# Side-chain swaps in a minibinder against a DUF1040 family protein

The target is a DUF1040 family protein: MYTDLTWKTLHRVINQTISDMLDEQQTLNVPSLRARLHDMAEKEDDELMVLCYWQASKILTRLPATVTATQLIEAARHAFRTPLDHDLL

The starting design is a 65-residue minibinder: SDKRMKEIVIDLLEELEGRGEPVDMFDALEMIKDRLKENGISREDIIRQIASVFKDVVRIVLANN

Predicted structure:
């Protein structure tokens, strides 16, 4: 089970990984994201961060192959909202 | 600029909703990226927006009952 702090860290790791890969113009998919996270884990000295990279990789395997456009719209509108950005949103 | 990005992204996603088919999440992100690029949005802003949308998709999709 996750704590709020751990969940924030996993989201930050995923967000940063996506941002880095886009900046490097790499193709984004589950295999490529997982490969990147595993590489980051191999290079990381902080054992807690190593666990975060592997947990982020595991979370990615739980994503459904497809999502509905409604789910995407909800996510996009949440991303644009002014910060009511505690865990209520 | 953020308002423009929001309009571009929501318009694209509403087009996808009209089709009524489930979409691969990463294909959708690529479509968003391409649409923002076509509208002259800077690379830095595109990257920030895509990462933000993905983070929230993960939260919503995995926040099942």
């Amino acid at each position: 089970m996750y704590t709020d702090l751990t969940w924030k860290t996993l989201h930050r790791v995923i967000n940063q990984t996506i941002s880095d890969m886009l900046d490097e113009q790499q193709t984004l998919n589950v295999p490529s994201l997982r490969a990147r996270l595993h590489d980051m884990a191999e290079k990381e000295d902080d054992e807690l961060m190593v666990l975060c990279y592997w947990q982020a990789s595991k979370i990615l395997t739980r994503l459904p192959a497809t999502v509905t456009a409604t789910q995407l719209i909800e996510a996009a509108r949440h991303a644009f909202r002014t910060p009511l950005d505690h865990d209520l949103l | 600029s953020d308002k423009r990005m929001k309009e571009i992204v929501i318009d694209l996603l509403e087009e996808l909703e009209g089709r009524g088919e489930p979409v691969d999440m990463f294909d959708a992100l690529e479509m968003i990226k391409d649409r923002l690029k076509e509208n002259g949005i800077s690379r830095e802003d595109i990257i920030r927006q895509i990462a933000s949308v993905f983070k929230d998709v993960v939260r919503i999709v995995l926040a099942n009952n």

All structures and binding outcomes described here are computed predictions, not laboratory measurements.

Trial 1. For the binder swap K55H, predicted affinity is flat relative to the starting design. Lys55, in the binder's third helix, rests against target His11, and histidine does the same. Trading a flexible, positively charged chain for a ring adds no new partner, and the starting design remains the best design so far.

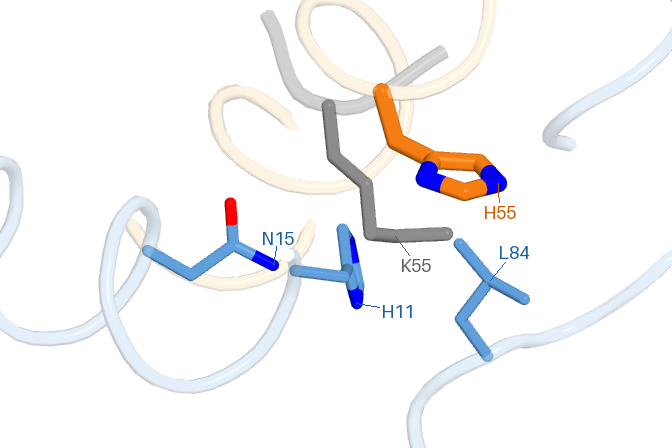
K55H is shown with the old side chain in gray, the new one in orange, and target His11, Asn15 and Leu84 in blue. Each close-up shows one of several predicted models, with close polar atoms joined by dashes; some don't hold up in repeat predictions, and the text doesn't count them.

Trial 2. Following K55A, the complex shows improved predicted binding. Alanine keeps the contact with target His11 and also meets target Asn15. Nearby, binder Ala51 reaches target Ser19, binder Phe54 reaches target Leu33, and binder Asp56 forms a hydrogen bond to target His11. These gains suggest that a small side chain lets the whole helix settle closer to the target. K55A is carried forward.

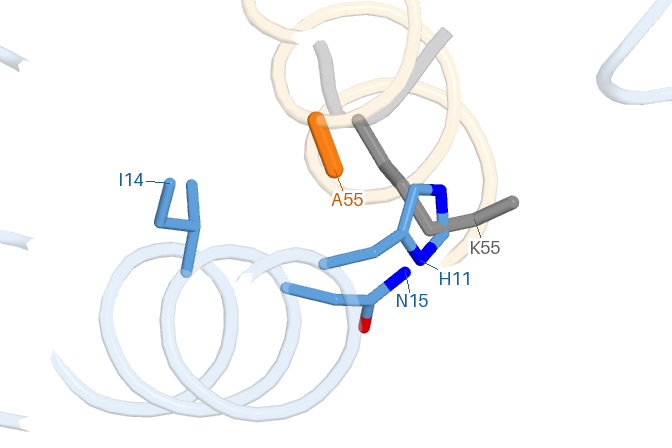
K55A is shown beside target His11, Ile14 and Asn15.

Trial 3. After L13K, the binder is expected to roughly match the best design so far in affinity. Leu13, in the binder's first helix, lies against target Leu72 and Ile73, whereas lysine keeps only Ile73. Binder Lys6 loses target Phe80, and binder Glu17 loses target Ala69 and its hydrogen bond to Thr70. However, binder Leu16 picks up target Ala69, Leu72 and Ile73, which may compensate. Leucine stays at position 13.

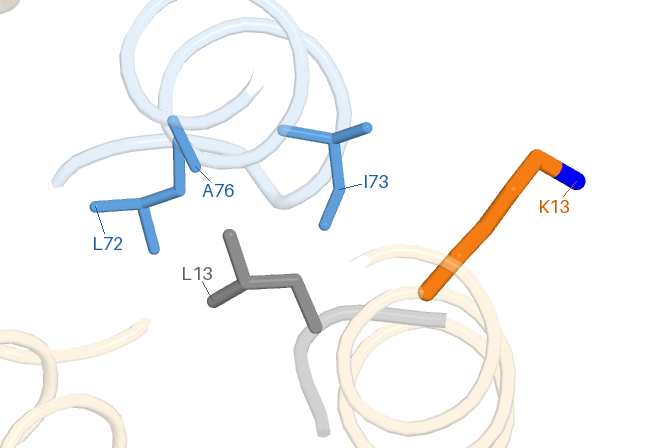
L13K is shown with target Leu72, Ile73 and Ala76.

Trial 4. The I47W variant is set against the best design so far, and its predicted binding is far weaker. Ile47, in the binder's third helix, fits against target Ser19, Leu22 and Asp23, while tryptophan only grazes Ser19. Binder Arg43 loses its hydrogen bond to the target Asp23 backbone, and binder Ala51 and Ala55 part from target Ser19 and Asn15, respectively. The bulky ring probably cannot fit here and displaces the helix. The swap is dropped.

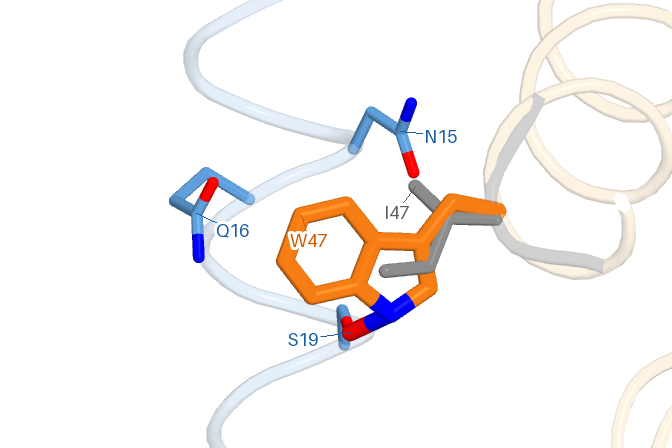
I47W is shown near target Asn15, Gln16 and Ser19, with the old binder laid onto the new pose.

Trial 5. With L13V, predicted affinity goes down. Valine touches target Leu72 and Ile73 just as leucine does, so the contacts alone do not explain the loss. Since lysine is tolerated here, one possibility is that the position prefers a longer chain that does not branch right beside the backbone. The binder keeps Leu13.

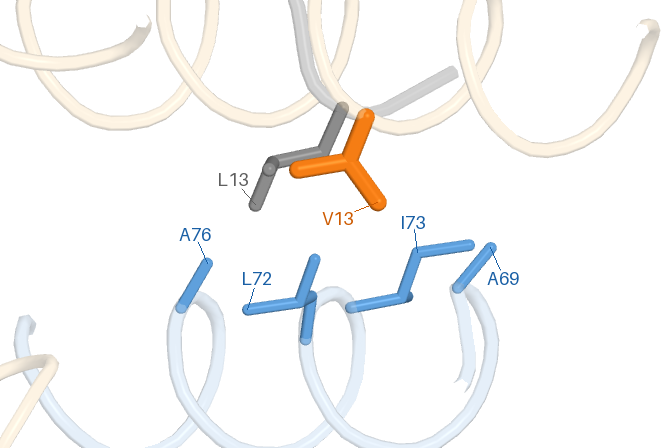
L13V is shown among target Ala69, Leu72, Ile73 and Ala76.

Trial 6. Following S52N, modelled binding is essentially unchanged. Ser52, in the binder's third helix, only brushes target His11, Asn15 and Ala79. Asparagine forms a hydrogen bond to target Asn15 and rests on Ala79, and binder Leu62 gains target Trp7. A new hydrogen bond need not pay off, perhaps because both partners must give up bonds to water to make it. Serine is retained.

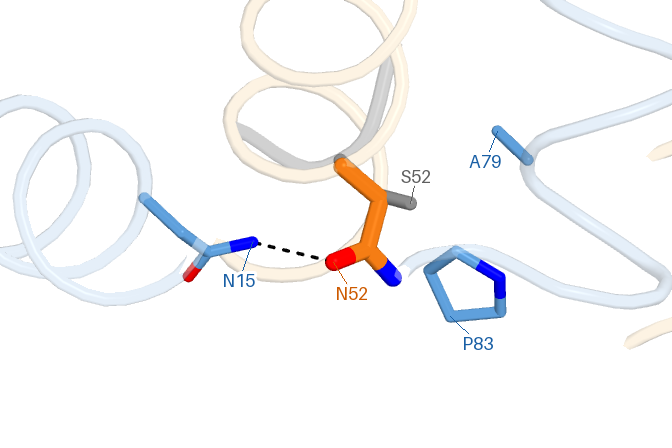
S52N is shown with target Asn15, Ala79 and Pro83.

Trial 7. After I47L, the binder is predicted to lose affinity relative to the best design so far. Leucine preserves the contacts with target Leu22 and Asp23 but misses Ser19, and binder Ala55 again loses target Asn15. Leucine and isoleucine are equal in size and both hydrophobic, so this result, together with the tryptophan result, suggests that the site selects for isoleucine's particular shape. Binder Ile47 stays.

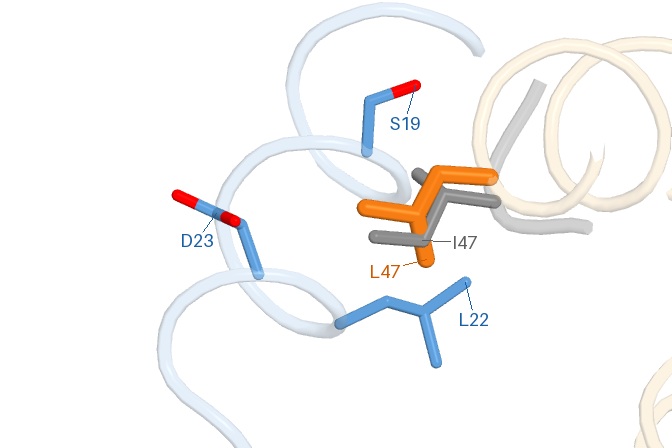
I47L is shown against target Ser19, Leu22 and Asp23.

Trial 8. The Q49V variant is compared with the best design so far, and its computed binding is far stronger. In the binder's third helix, both glutamine and valine lean on target Phe80, and after the swap binder Ala63 also meets target Trp7. The partner at position 49 is the same, but the chemistry differs: a compact hydrocarbon plausibly suits an aromatic ring better than a flexible side chain ending in a polar amide. Q49V is carried forward with K55A.

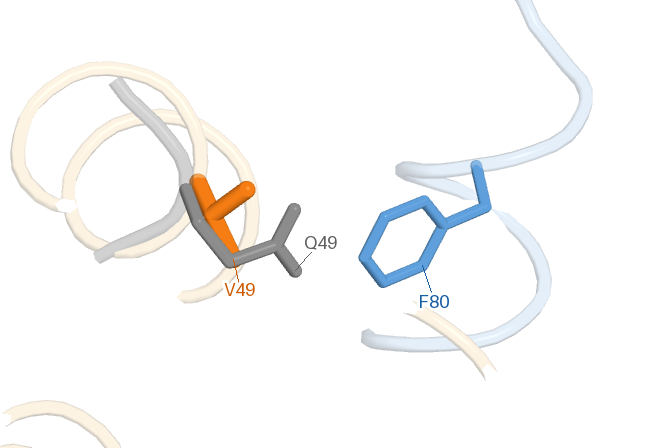
Q49V is shown next to target Phe80.

Trial 9. For A51I, predicted affinity is sharply down. Ala51, in the binder's third helix, nestles against target Asn15, Ile18 and Ser19, and isoleucine loses Ile18 despite being larger. Binder Ile47 separates from target Asp23, binder Arg43 loses its hydrogen bond to that residue's backbone, and binder Phe54 loses target Leu33. The extra bulk appears to wedge the helices apart, and alanine is kept.

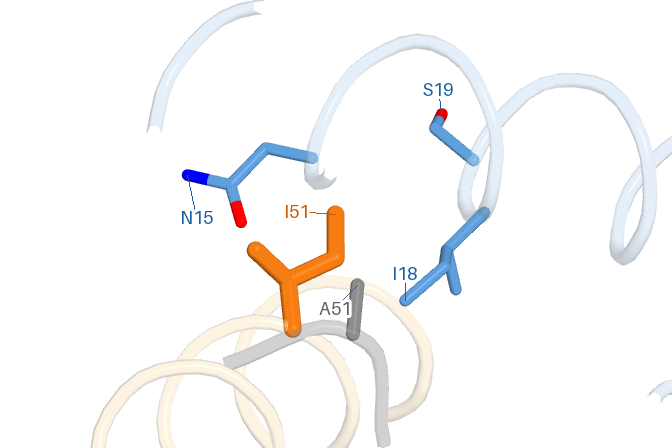
A51I is shown with target Asn15, Ile18 and Ser19.

Trial 10. Following I50V, the complex shows about the same predicted binding. Both residues contact target Leu22 from the binder's third helix, so isoleucine's extra carbon seems dispensable here. Elsewhere, binder Lys6 comes close to the similarly charged target Arg77, with no evident net penalty. The binder retains Ile50.

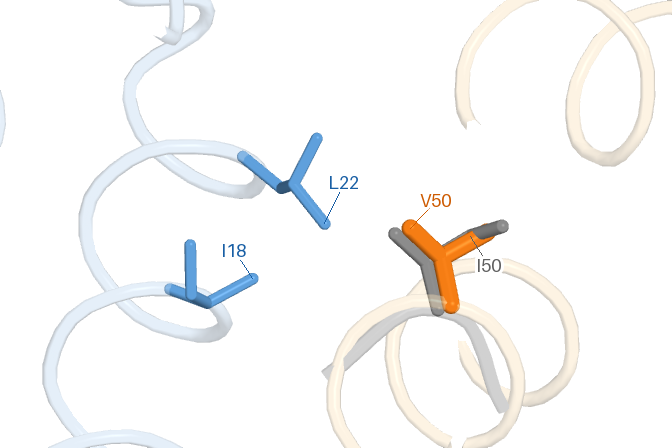
I50V is shown beside target Ile18 and Leu22.

Trial 11. After L13W, the binder is expected to show a large loss in affinity. Tryptophan keeps leucine's partners, target Leu72 and Ile73, and adds Ala76. Meanwhile, binder Val9 loses target Phe80 and binder Ala63 loses target Trp7. The ring may win its local contact by disturbing the fit elsewhere. With valine also unfavorable and lysine tolerated, position 13 seems to need reach without great bulk, and leucine stays.

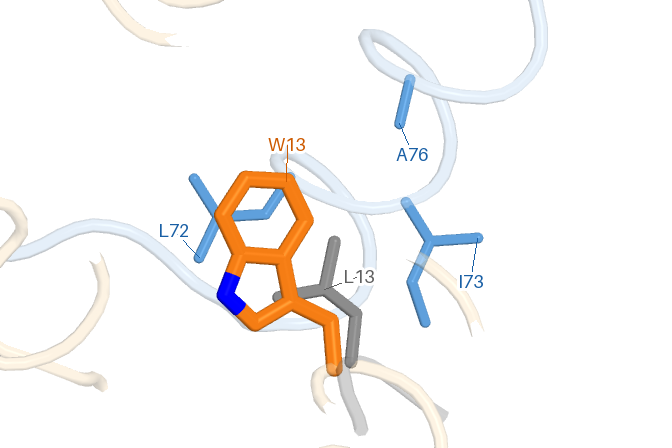
L13W is shown against target Leu72, Ile73 and Ala76.

Trial 12. The A28L variant is set against the best design so far, and its modelled binding is far inferior. Ala28, in the binder's second helix, scarcely reaches target Leu72, while leucine presses against it. Binder Arg43 gains a hydrogen bond to the target Leu22 backbone, but binder Met5 and Ala63 lose target Phe80 and Trp7, respectively. Leucine may overfill this space and shift the binder's helices, so it is not adopted.

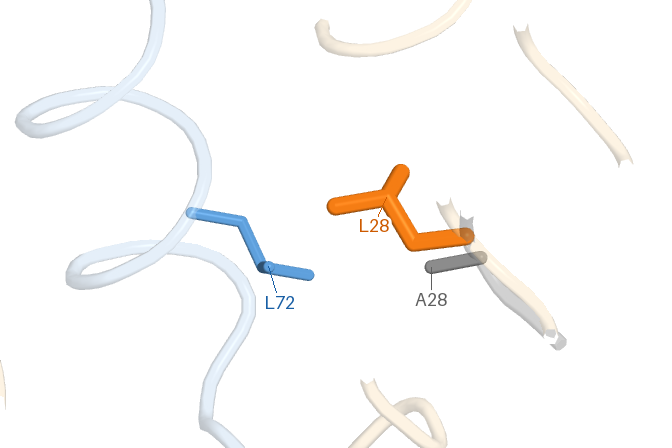
A28L is shown next to target Leu72.

Trial 13. With A55Q, predicted affinity falls. Glutamine still touches target His11 and forms a hydrogen bond to Asn15, and binder Arg59 gains target His11. Yet two interactions that arrive with alanine disappear: binder Ala51 against target Ser19, and the hydrogen bond from binder Asp56 to target His11. Lysine, histidine and glutamine all fare less well than alanine, supporting the idea that smallness matters here. Binder Ala55 remains.

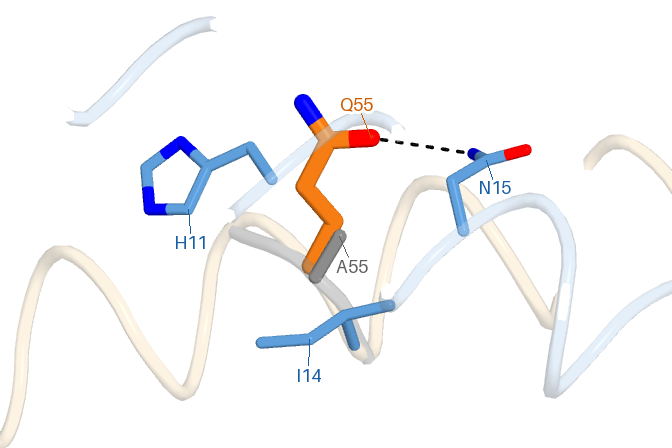
A55Q is shown with target His11, Ile14 and Asn15.

Trial 14. Following V57A, the complex shows stronger computed binding. Val57, in the binder's third helix, sits on target Ala75, whereas alanine only skims target Leu72 and Ala75. The gains lie elsewhere: binder Val23 meets target Ala69, and binder Val61 meets target Val67 and Gln71, although binder Met25 and Ala63 lose target Leu63 and Trp7, respectively. Alanine favors a helix more than valine does and may let its neighbors seat better. V57A joins K55A and Q49V.

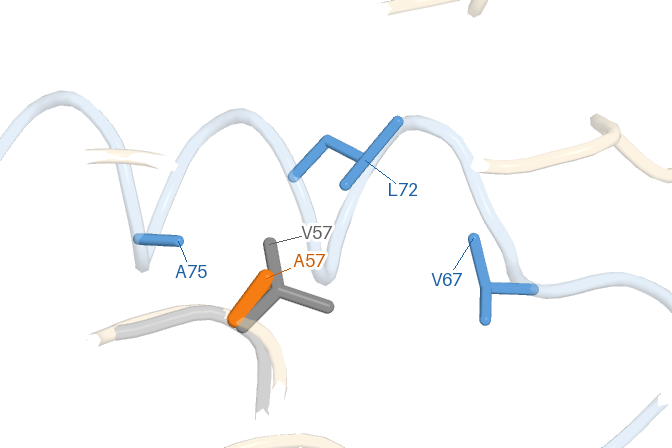
V57A is shown among target Val67, Leu72 and Ala75.

Trial 15. After A57L, predicted affinity is on a par with the best design so far. Leucine reaches target Val67, Gln71, Leu72 and Ala75, and binder Met25, Ala28 and Ile60 gain contacts, while binder Val23, Arg59 and Val61 give some up. Because a larger residue does about as well as alanine, size alone is unlikely to be valine's drawback. Its branching beside the backbone, which neither alanine nor leucine has, is the likelier cause. Alanine stays.

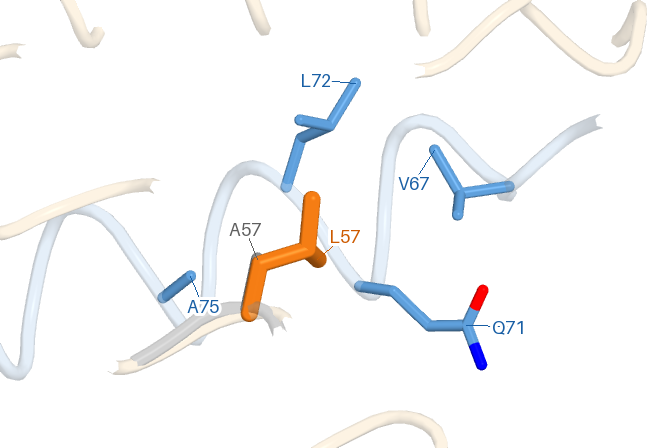
A57L is shown with target Val67, Gln71, Leu72 and Ala75.

Trial 16. The M25L variant is compared with the best design so far, and the two are about equal in predicted binding. Met25, in the binder's second helix, rests on target Val67, while leucine makes only glancing contact with target Leu63, Val67 and Leu72. Binder Val23 loses target Ala69, and binder Arg59 loses its hydrogen bond to target His78. These contacts appear to contribute little, and methionine is retained.

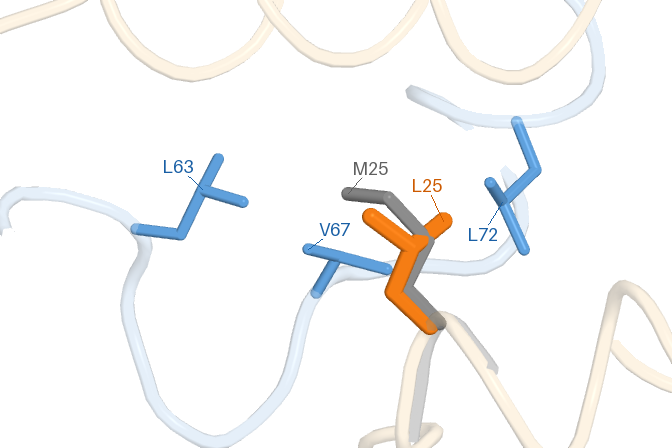
M25L is shown near target Leu63, Val67 and Leu72.

Trial 17. For K6E, computed affinity holds level. Lys6, in the binder's first helix, touches target Phe80 and places its positive charge near target Arg77. Glutamate keeps the ring contact and turns the like-charge pairing into a salt bridge. That looks attractive, but water may screen these charges enough that neither arrangement matters much. The swap is not carried forward.

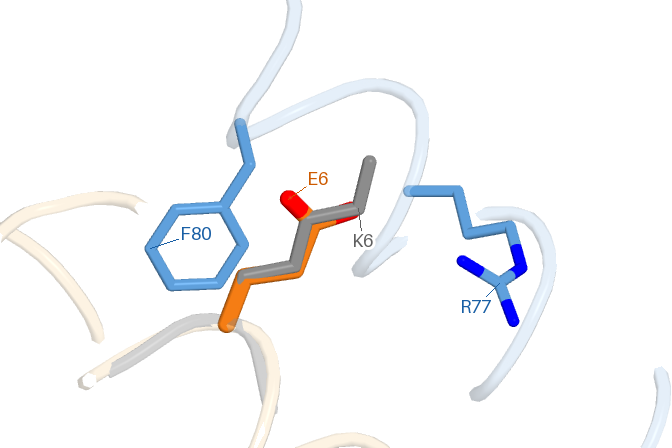
K6E is shown beside target Arg77 and Phe80.

Trial 18. Following M5Q, predicted binding is much the same. From the binder's first helix, methionine and glutamine both lie against target Phe80, and binder Arg59 loses its hydrogen bond to target His78. Unlike position 49, this position seems indifferent to polarity, even though both touch the same ring. The binder keeps Met5.

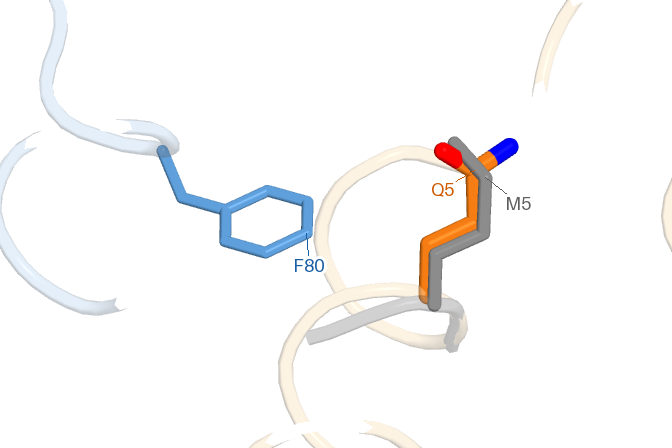
M5Q is shown with target Phe80.

Trial 19. After R59E, the binder is expected to show similar affinity to the best design so far. Arg59, in the binder's third helix, leans on target Trp7 and forms a hydrogen bond to target His78. Glutamate keeps only the tryptophan contact. Neither the positive charge nor the hydrogen bond appears essential, and arginine stays.

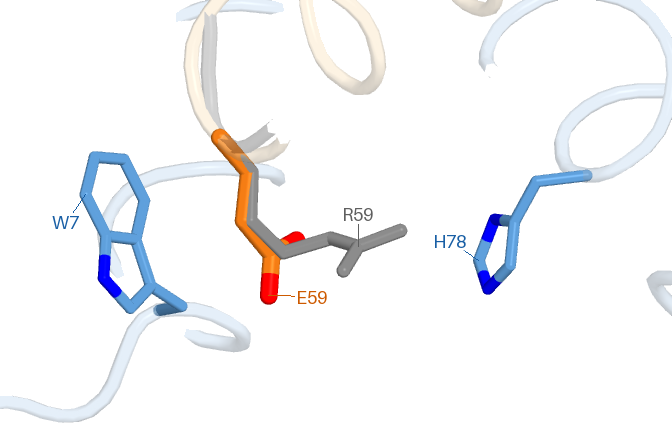
R59E is shown next to target Trp7 and His78.

The best design overall carries Q49V, K55A and V57A: SDKRMKEIVIDLLEELEGRGEPVDMFDALEMIKDRLKENGISREDIIRVIASVFADAVRIVLANN

Its predicted binding is far better than that of the starting design, and its interface is modelled with confidence.

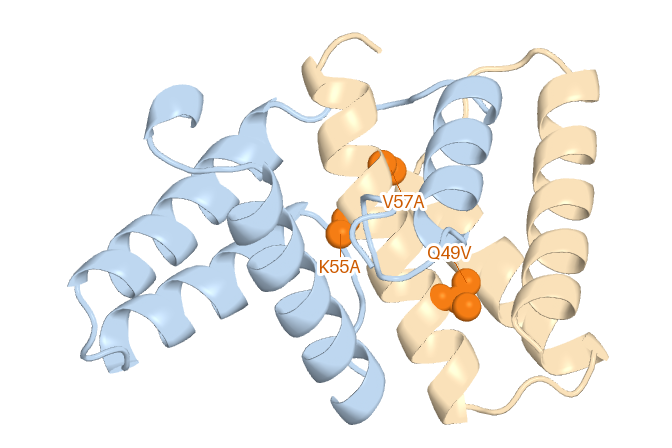
The whole final complex is shown with the target in pale blue, the binder in pale orange, and the side chains changed by Q49V, K55A and V57A as orange spheres.

The predictions favor a binder whose third helix lies close against this target. They prefer isoleucine at binder position 47, against target Ser19, Leu22 and Asp23, and a compact hydrophobic valine at 49, on target Phe80. Alanine is favored at 51 and 55, where the target helix from His11 to Ser19 seems to leave little room. At 57, alanine or leucine is preferred to valine. Outside this helix, position 13 is well served by leucine against target Leu72 and Ile73, though it tolerates lysine, and position 28 favors alanine over leucine.

Other parts of the modelled interface are untested by swaps. Binder Phe26 and Phe54 cover largely hydrophobic target patches that share Leu33, and binder Val23 pairs backbone to backbone with target Val67. Binder Glu14 and Arg43 form salt bridges with target Arg77 and Asp23, respectively, and binder Asp56 forms hydrogen bonds to target His11, His78 and the Ala79 backbone.

The swaps tried at binder positions 5, 6, 25, 50, 52 and 59 make little predicted difference, even when they add a hydrogen bond or salt bridge. The predictions argue against added bulk at 28, 51 and 55, against valine or tryptophan at 13, and against leucine or tryptophan at 47. On the whole, they favor side chains that fit the available space and let their neighbors sit close to the target.